Minibinder replacements against the Xcc1710-like domain-containing protein

The target was the Xcc1710-like domain-containing protein from Pseudomonadota.

Target sequence: MQIRLDMPSGQNVIRSYARGQVTINREIYRTSVLVSPERIVADWPPQSFVALAPAHFEPVAALAPEIVLIGTGARLRFPPPGLVEPLARAGIGFEIMDTGAACRTYNVLMAEGRRVVAALLMIEGEAD

Starting binder sequence: RFGFDYDALSPADRAVWREAMSALPPDDEFTEASYRRLLEVFREEPKSGDLKKFAEFLERLLQ

Predicted complex (target, then binder):
């Protein structure tokens, strides 16, 4: 008998990701998005890593997560320390990952019952 | 639940975690193939107790 990782009913699940998009539940999002088990904030203002500013993390902190996963696009990029000051001020832990890793980590933490927010920048398109 | 505590991971184990999650194809469904790929990464001699717990969970899931 196989034990499966249960995805709780009624909570937001990241189903897939690709260049320029993330599918949450059954809807495709093509701009930056905040995802928590109970909310999707589809109009998160920064659309690229270089556009991130500290004010963008105020709404993330307002979701009161235990942990934030910051998906930086196609590649891992480390923000300067002051960029996530609202999270540090609130005592909220965060991790920096490429967006694909953040999507997968979000699902694992959500399934474990953690209060997680994924703050996702889209995987930018190099059509290579 | 499977008892995984991400906050308990050491910095080295978190790097292993990030690399494993990055290496999967962009299919976020928990398919058998995705879980087997994760298990191959996490199967090496233990990094931490919590990565080992996750690897053990994957082994049970795939049986």
């Amino acid at each position: 008998m196989q034990i499966r990782l249960d995805m709780p009913s009624g909570q937001n699940v990241i189903r897939s990701y690709a260049r320029g998009q993330v599918t949450i539940n059954r809807e495709i999002y093509r701009t930056s998005v905040l995802v928590s088990p109970e909310r999707i904030v589809a109009d998160w203002p920064p659309q690229s890593f270089v556009a991130l500013a500290p004010a963008h993390f105020e709404p993330v902190a307002a979701l009161a997560p235990e942990i934030v996963l910051i998906g930086t696009g196609a590649r891992l990029r480390f923000p300067p320390p002051g960029l996530v000051e609202p999270l540090a001020r609130a005592g909220i832990g965060f991790e920096i990952m490429d967006t694909g890793a953040a999507c997968r980590t979000y699902n694992v933490l959500m399934a474990e019952g953690r209060r997680v927010v994924a703050a996702l920048l889209m995987i930018e398109g190099e059509a290579d | 639940r499977f008892g995984f505590d991400y906050d308990a991971l050491s910095p080295a184990d978190r790097a292993v975690w990030r690399e494993a999650m990055s290496a999967l194809p962009p299919d976020d469904e928990f398919t058998e193939a995705s879980y087997r790929r994760l298990l191959e990464v996490f199967r090496e001699e233990p990094k931490s107790g919590d990565l080992k717990k996750f690897a053990e969970f994957l082994e049970r899931l795939l049986q």

All structures and binding outcomes here were predicted by computation, and none came from an assay.

The first mutant combined D5W, D28W and L62S, and predicted binding suffered. In the parent, here the starting binder, D5 formed a salt bridge with target R114, while D28 and L62 only grazed the target. Tryptophan could not supply that charge, but the mutant had no reliable pose, and no single replacement could be blamed.

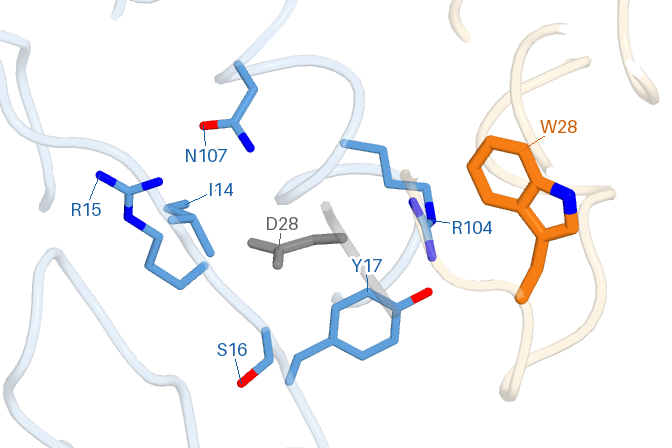
D28W overlaid on the parent's pose near target R15, S16 and R104, with the old side chain gray, the new one orange and target residues blue. Here and below, any dashes link polar atoms that lie close in one sampled model; the text follows the consensus of the predictions, so the two can differ.

Per the model, S22D probably lowered affinity sharply. S22, in the binder's first helix, had donated a hydrogen bond to target D98. The mutant could not be placed with confidence, but repulsion between two neighboring carboxylates was a plausible cause.

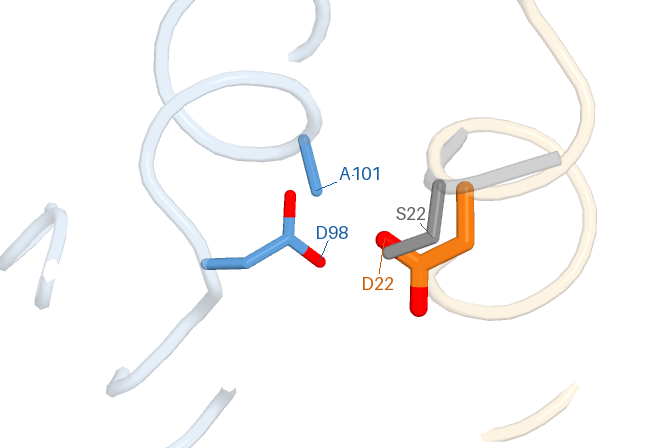
S22D overlaid on the parent's pose beside target D98 and A101.

Bearing M21A, the binder was predicted to bind far less strongly. M21 had reached from the first helix to rest against target A101 and R104. No dependable pose emerged, though alanine was presumably too short to fill that space.

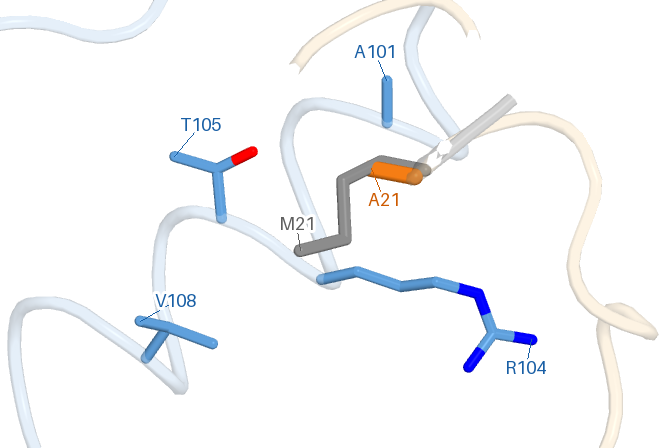
M21A with target A101, R104, T105 and V108.

With L61F, modelled binding weakened. L61, in the binder's third helix, had lain against target I3. A rigid ring may have fitted there less well than an aliphatic chain, although the mutant's placement was uncertain.

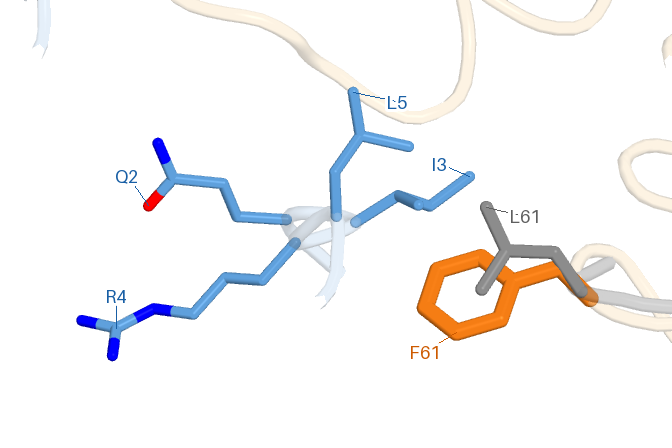
L61F beside target Q2, I3, R4 and L5.

The model indicated that Y6I reduced affinity. The loop tyrosine had covered target I67, E95 and M97 and hydrogen-bonded to E95. Isoleucine offered neither a broad ring nor a polar group, a likely explanation that no reliable pose was available to confirm.

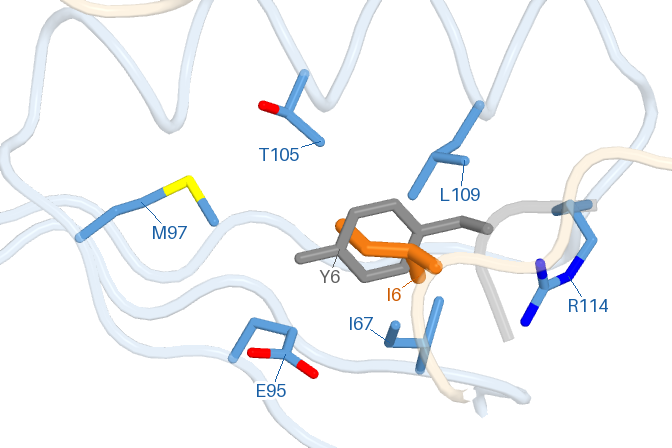
Y6I among target I67, E95 and M97.

Carrying R1E, D28E and L62F, the binder was expected to hold the target less tightly. Binder R1 had made no lasting contact, and D28 and L62 only marginal ones. Those contacts did not explain the loss, and the mutant's pose was unresolved.

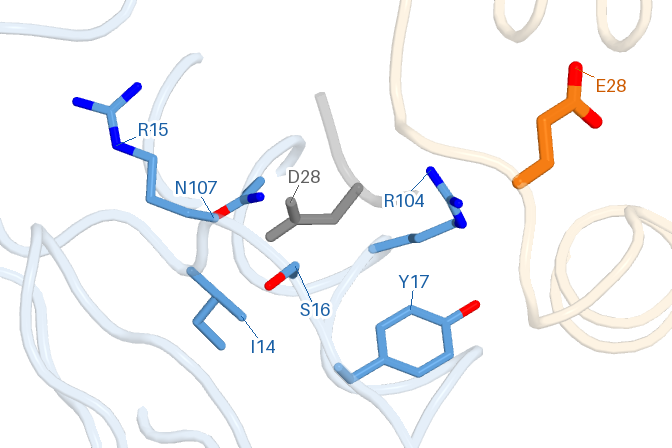
D28E overlaid on the parent's pose near target R15, S16 and R104.

For E29I, predicted binding improved greatly. The loop glutamate had merely brushed target R15. Isoleucine nestled among target I14, R15, S16, Y17, C103 and R104, while its backbone hydrogen-bonded to the R15 backbone and to R104. A nonpolar side chain probably tolerated burial better than a charged one, letting the loop settle along the target strand. Binder D27 also gained a backbone pairing with target Y17, and binder F2 and F4 added contacts with target E112. The binder's D5 salt bridge and F30 packing against target N107 were lost. This mutant became the parent.

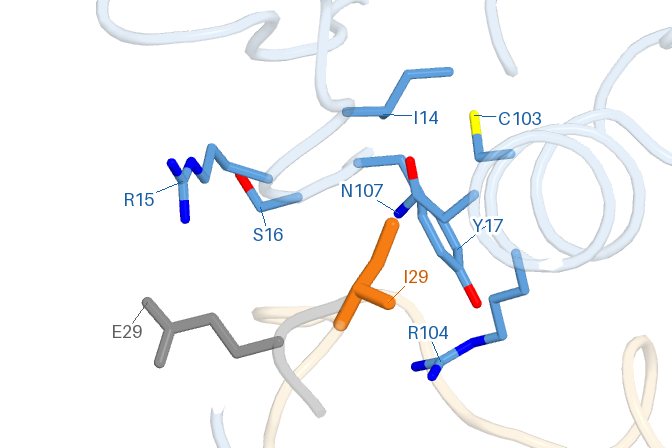
E29I with target I14, R15, S16, Y17, C103 and R104.

According to the model, P26Y lowered affinity. Tyrosine kept the loop proline's contact with target Y17 and reached target I123, and binder S34 gained a hydrogen bond to target R104. However, binder F2, G3 and F4 lost their backbone hydrogen bonds to target E112. Those losses, or the removal of proline's rigidity, may have outweighed the added packing.

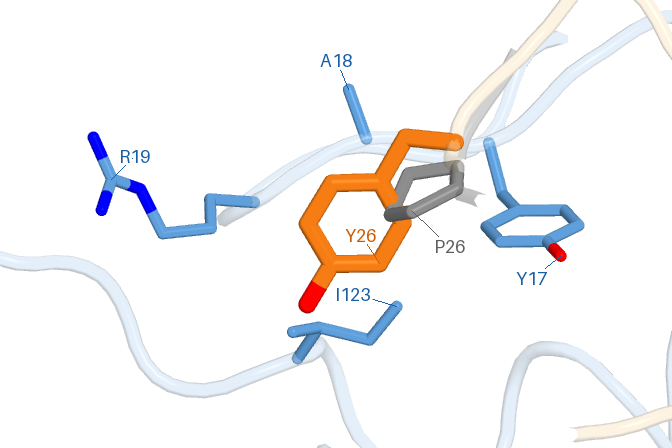
P26Y near target Y17, A18, R19 and I123.

With D27G in place, the binder was predicted to bind more strongly. Glycine preserved the main-chain hydrogen bond with target Y17, and binder F30 regained its contact with target N107. That bond needed no side chain, and glycine's conformational freedom may have eased the loop into position. The replacement was carried forward.

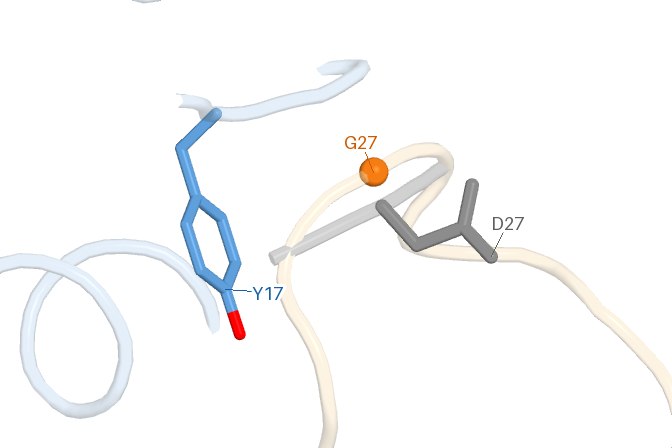
D27G beside target Y17.

In the case of I29P, computed binding suffered badly. Proline retained packing against only target R15 and R104, and both backbone hydrogen bonds at this position disappeared. Lacking an amide hydrogen, proline was probably ill suited to pairing with the target strand, and it filled less of the site.

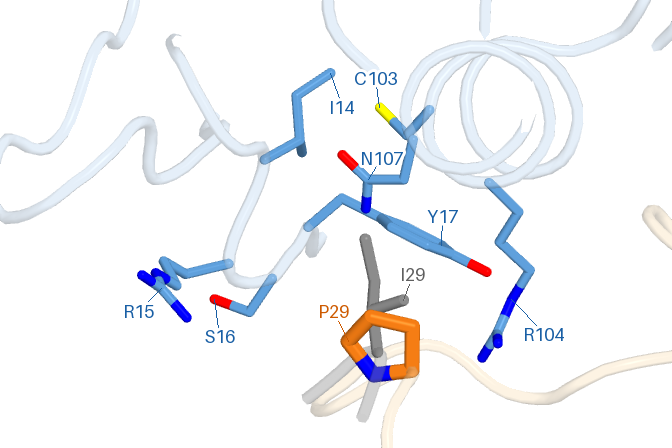
I29P with target R15, Y17, C103 and R104.

Per the model, Y6W, F57Y and L61I together probably raised affinity. Binder W6 kept the tyrosine's contacts with target I67, E95 and L109, including the E95 hydrogen bond, and added target M97 and T105. Binder F4 also gained packing against target L109. In the third helix, Y57 just reached target L5, where F57 had made no steady contact, and I61 lay against target I3 and L5 as leucine had. The larger indole ring plausibly helped, but no mutant isolated it. All three replacements entered the parent.

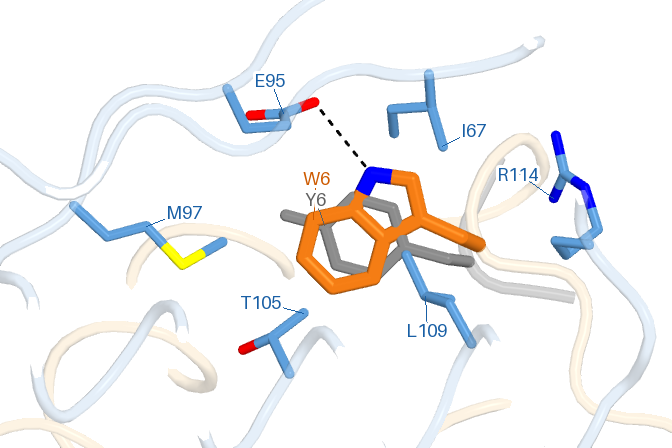
Y6W among target I67, E95, M97, T105 and L109.

Bearing the reversion I29E, the binder was expected to bind much more weakly. Glutamate gave up all of isoleucine's packing and backbone bonds and touched target Q2 instead, while binder F30 lost contact with target V13. This supported the inference that the site disfavored a buried negative charge.

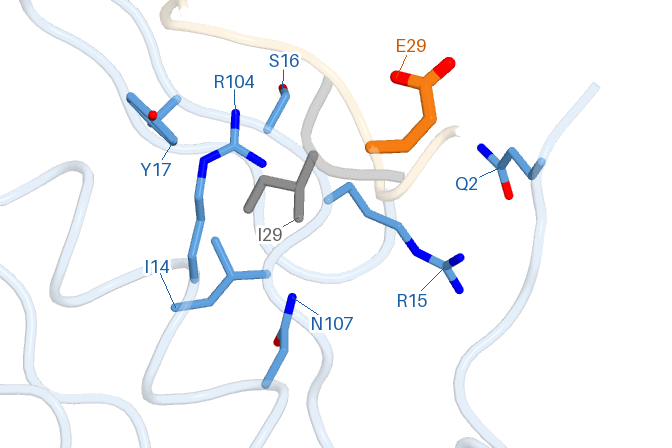
I29E with target Q2, R15, Y17 and R104.

Under R1M, G3R and F4V, predicted binding was essentially unaffected. Binder M1 lost the arginine's contacts with target E112, and V4 lost the phenylalanine's packing against target V108, L109 and E112. Binder positions 3 and 4 kept their backbone hydrogen bonds to E112, though F2 did not, and R3 added packing there. Reliance on the backbone may have made this segment tolerant of new side chains. The parent was retained.

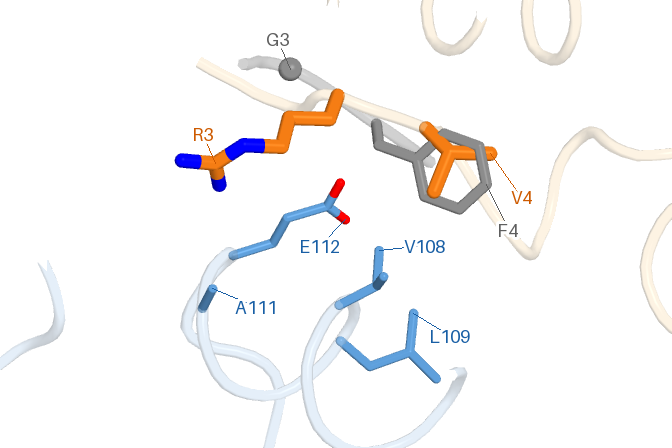
F4V and G3R near target V108, L109, A111 and E112.

The model suggested that R14H, P26M and F54L cut affinity severely. Binder H14 made a hydrogen bond to target E95 in place of a salt bridge, and binder W6 lost its own bond to E95. In the third helix, L54 no longer reached target V108. Binder M26 spread beyond target Y17 to A18, R19 and I123, apparently without compensating. The three effects could not be separated.

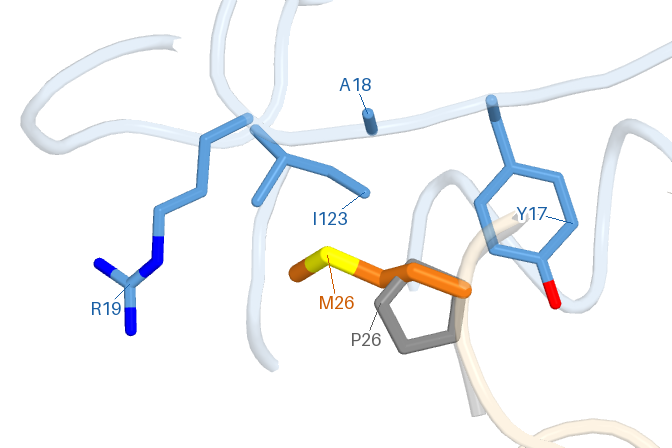
P26M beside target Y17, A18, R19 and I123.

Carrying G27N, the binder was predicted to bind less strongly. The backbone bond with target Y17 persisted, so the contacts did not account for the decline. Both aspartate and asparagine had now trailed glycine, suggesting that loop geometry mattered more than charge.

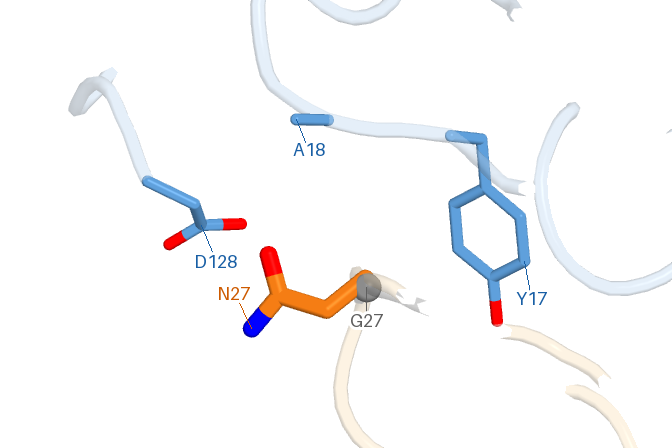
G27N near target Y17, A18 and D128.

With D7A, D28Y and F30I, modelled binding declined. Binder A7 lost the salt bridge to target R114, although binder D5 formed one instead. Binder Y28 rested on target S16, which aspartate had only skimmed. Binder I30 kept target V13 and added R15, but gave up target L5, N107 and the backbone pairing with I3. Binder I29 also lost its S16 contact and its bond to target R104. New hydrogen bonds from binder L24 and S34 seemingly did not offset the disturbed loop, though no one replacement could be held responsible.

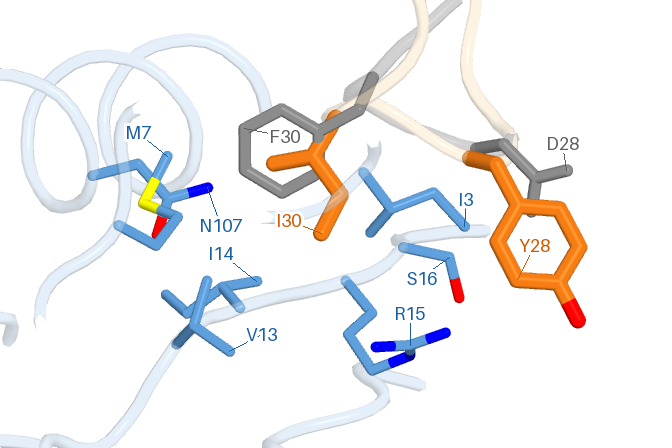
F30I and D28Y with target I3, V13, R15, S16 and N107.

By the model's estimate, R18M left affinity about the same. In the first helix, methionine traded arginine's salt bridge with target E95 for packing and stayed against target M97. A long side chain seemed sufficient, perhaps because binder R14 already paired with E95. The replacement was not kept.

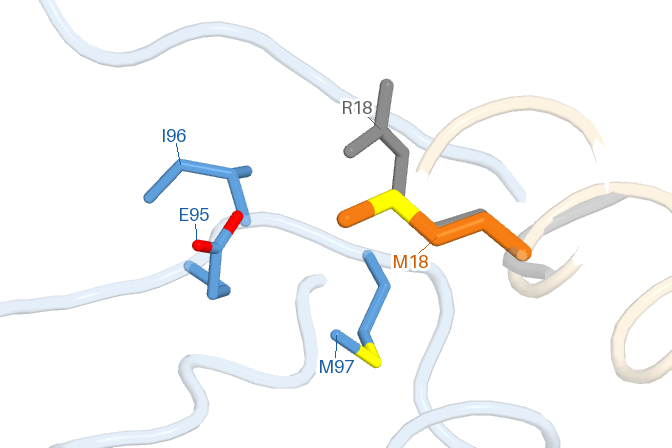
R18M beside target E95, I96 and M97.

Bearing P25W, the binder was predicted to bind with roughly unchanged strength. The loop backbone kept its hydrogen bond to target R104 and added one to target Y17, and binder D28 gained contact with target Q2. The indole itself found no packing partner, which may explain the lack of benefit. The parent stood.

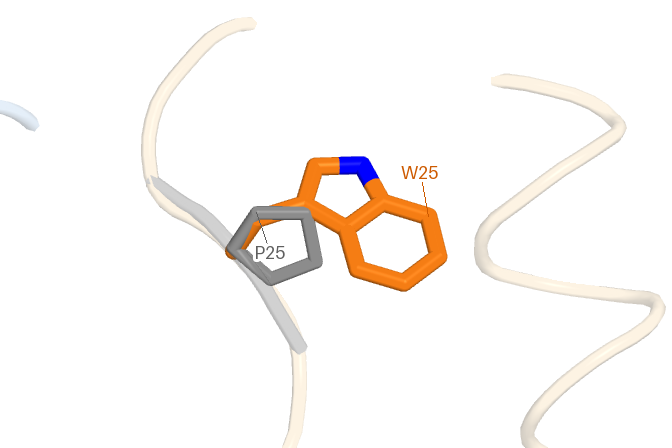
P25W, with no target residue close enough to be drawn.

The best design overall carried Y6W, D27G, E29I, F57Y and L61I. It had a confidently modelled interface and was predicted to bind far better than the starting binder.

Final binder sequence: RFGFDWDALSPADRAVWREAMSALPPGDIFTEASYRRLLEVFREEPKSGDLKKFAEYLERILQ

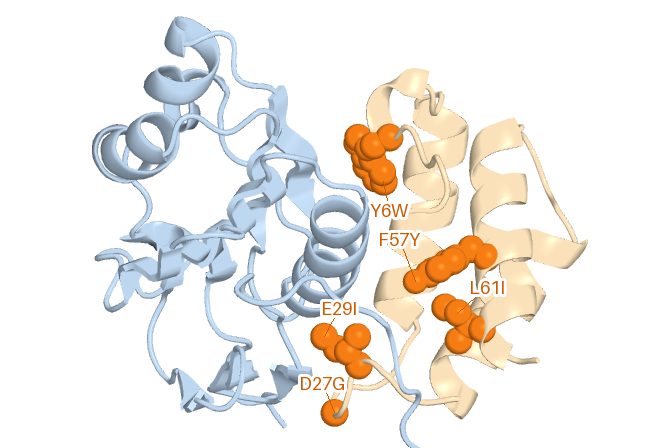
The final complex, with the target pale blue, the binder pale orange and side chains that differ from the start as orange spheres.

Above all, the predictions favored a binder loop lying along the target strand from R15 to Y17, with nonpolar isoleucine at binder position 29, glycine at 27 and a backbone able to hydrogen-bond. In the first helix they favored a long hydrophobic residue at 21, against target A101 and R104, and a small neutral donor at 22, facing target D98. Binder position 6 suited an aromatic ring able to bond with target E95, and 61 an aliphatic chain against target I3 and L5. Keeping binder D7, R14, F30 and F54 was supported only by combined replacements, while positions 1, 3, 4, 18 and 25 tolerated the changes in the mutants that held level. The predictions disfavored glutamate or proline at 29, aspartate at 22, alanine at 21, isoleucine at 6, phenylalanine at 61, aspartate or asparagine at 27, and larger residues in place of P26, even when they touched more of the target.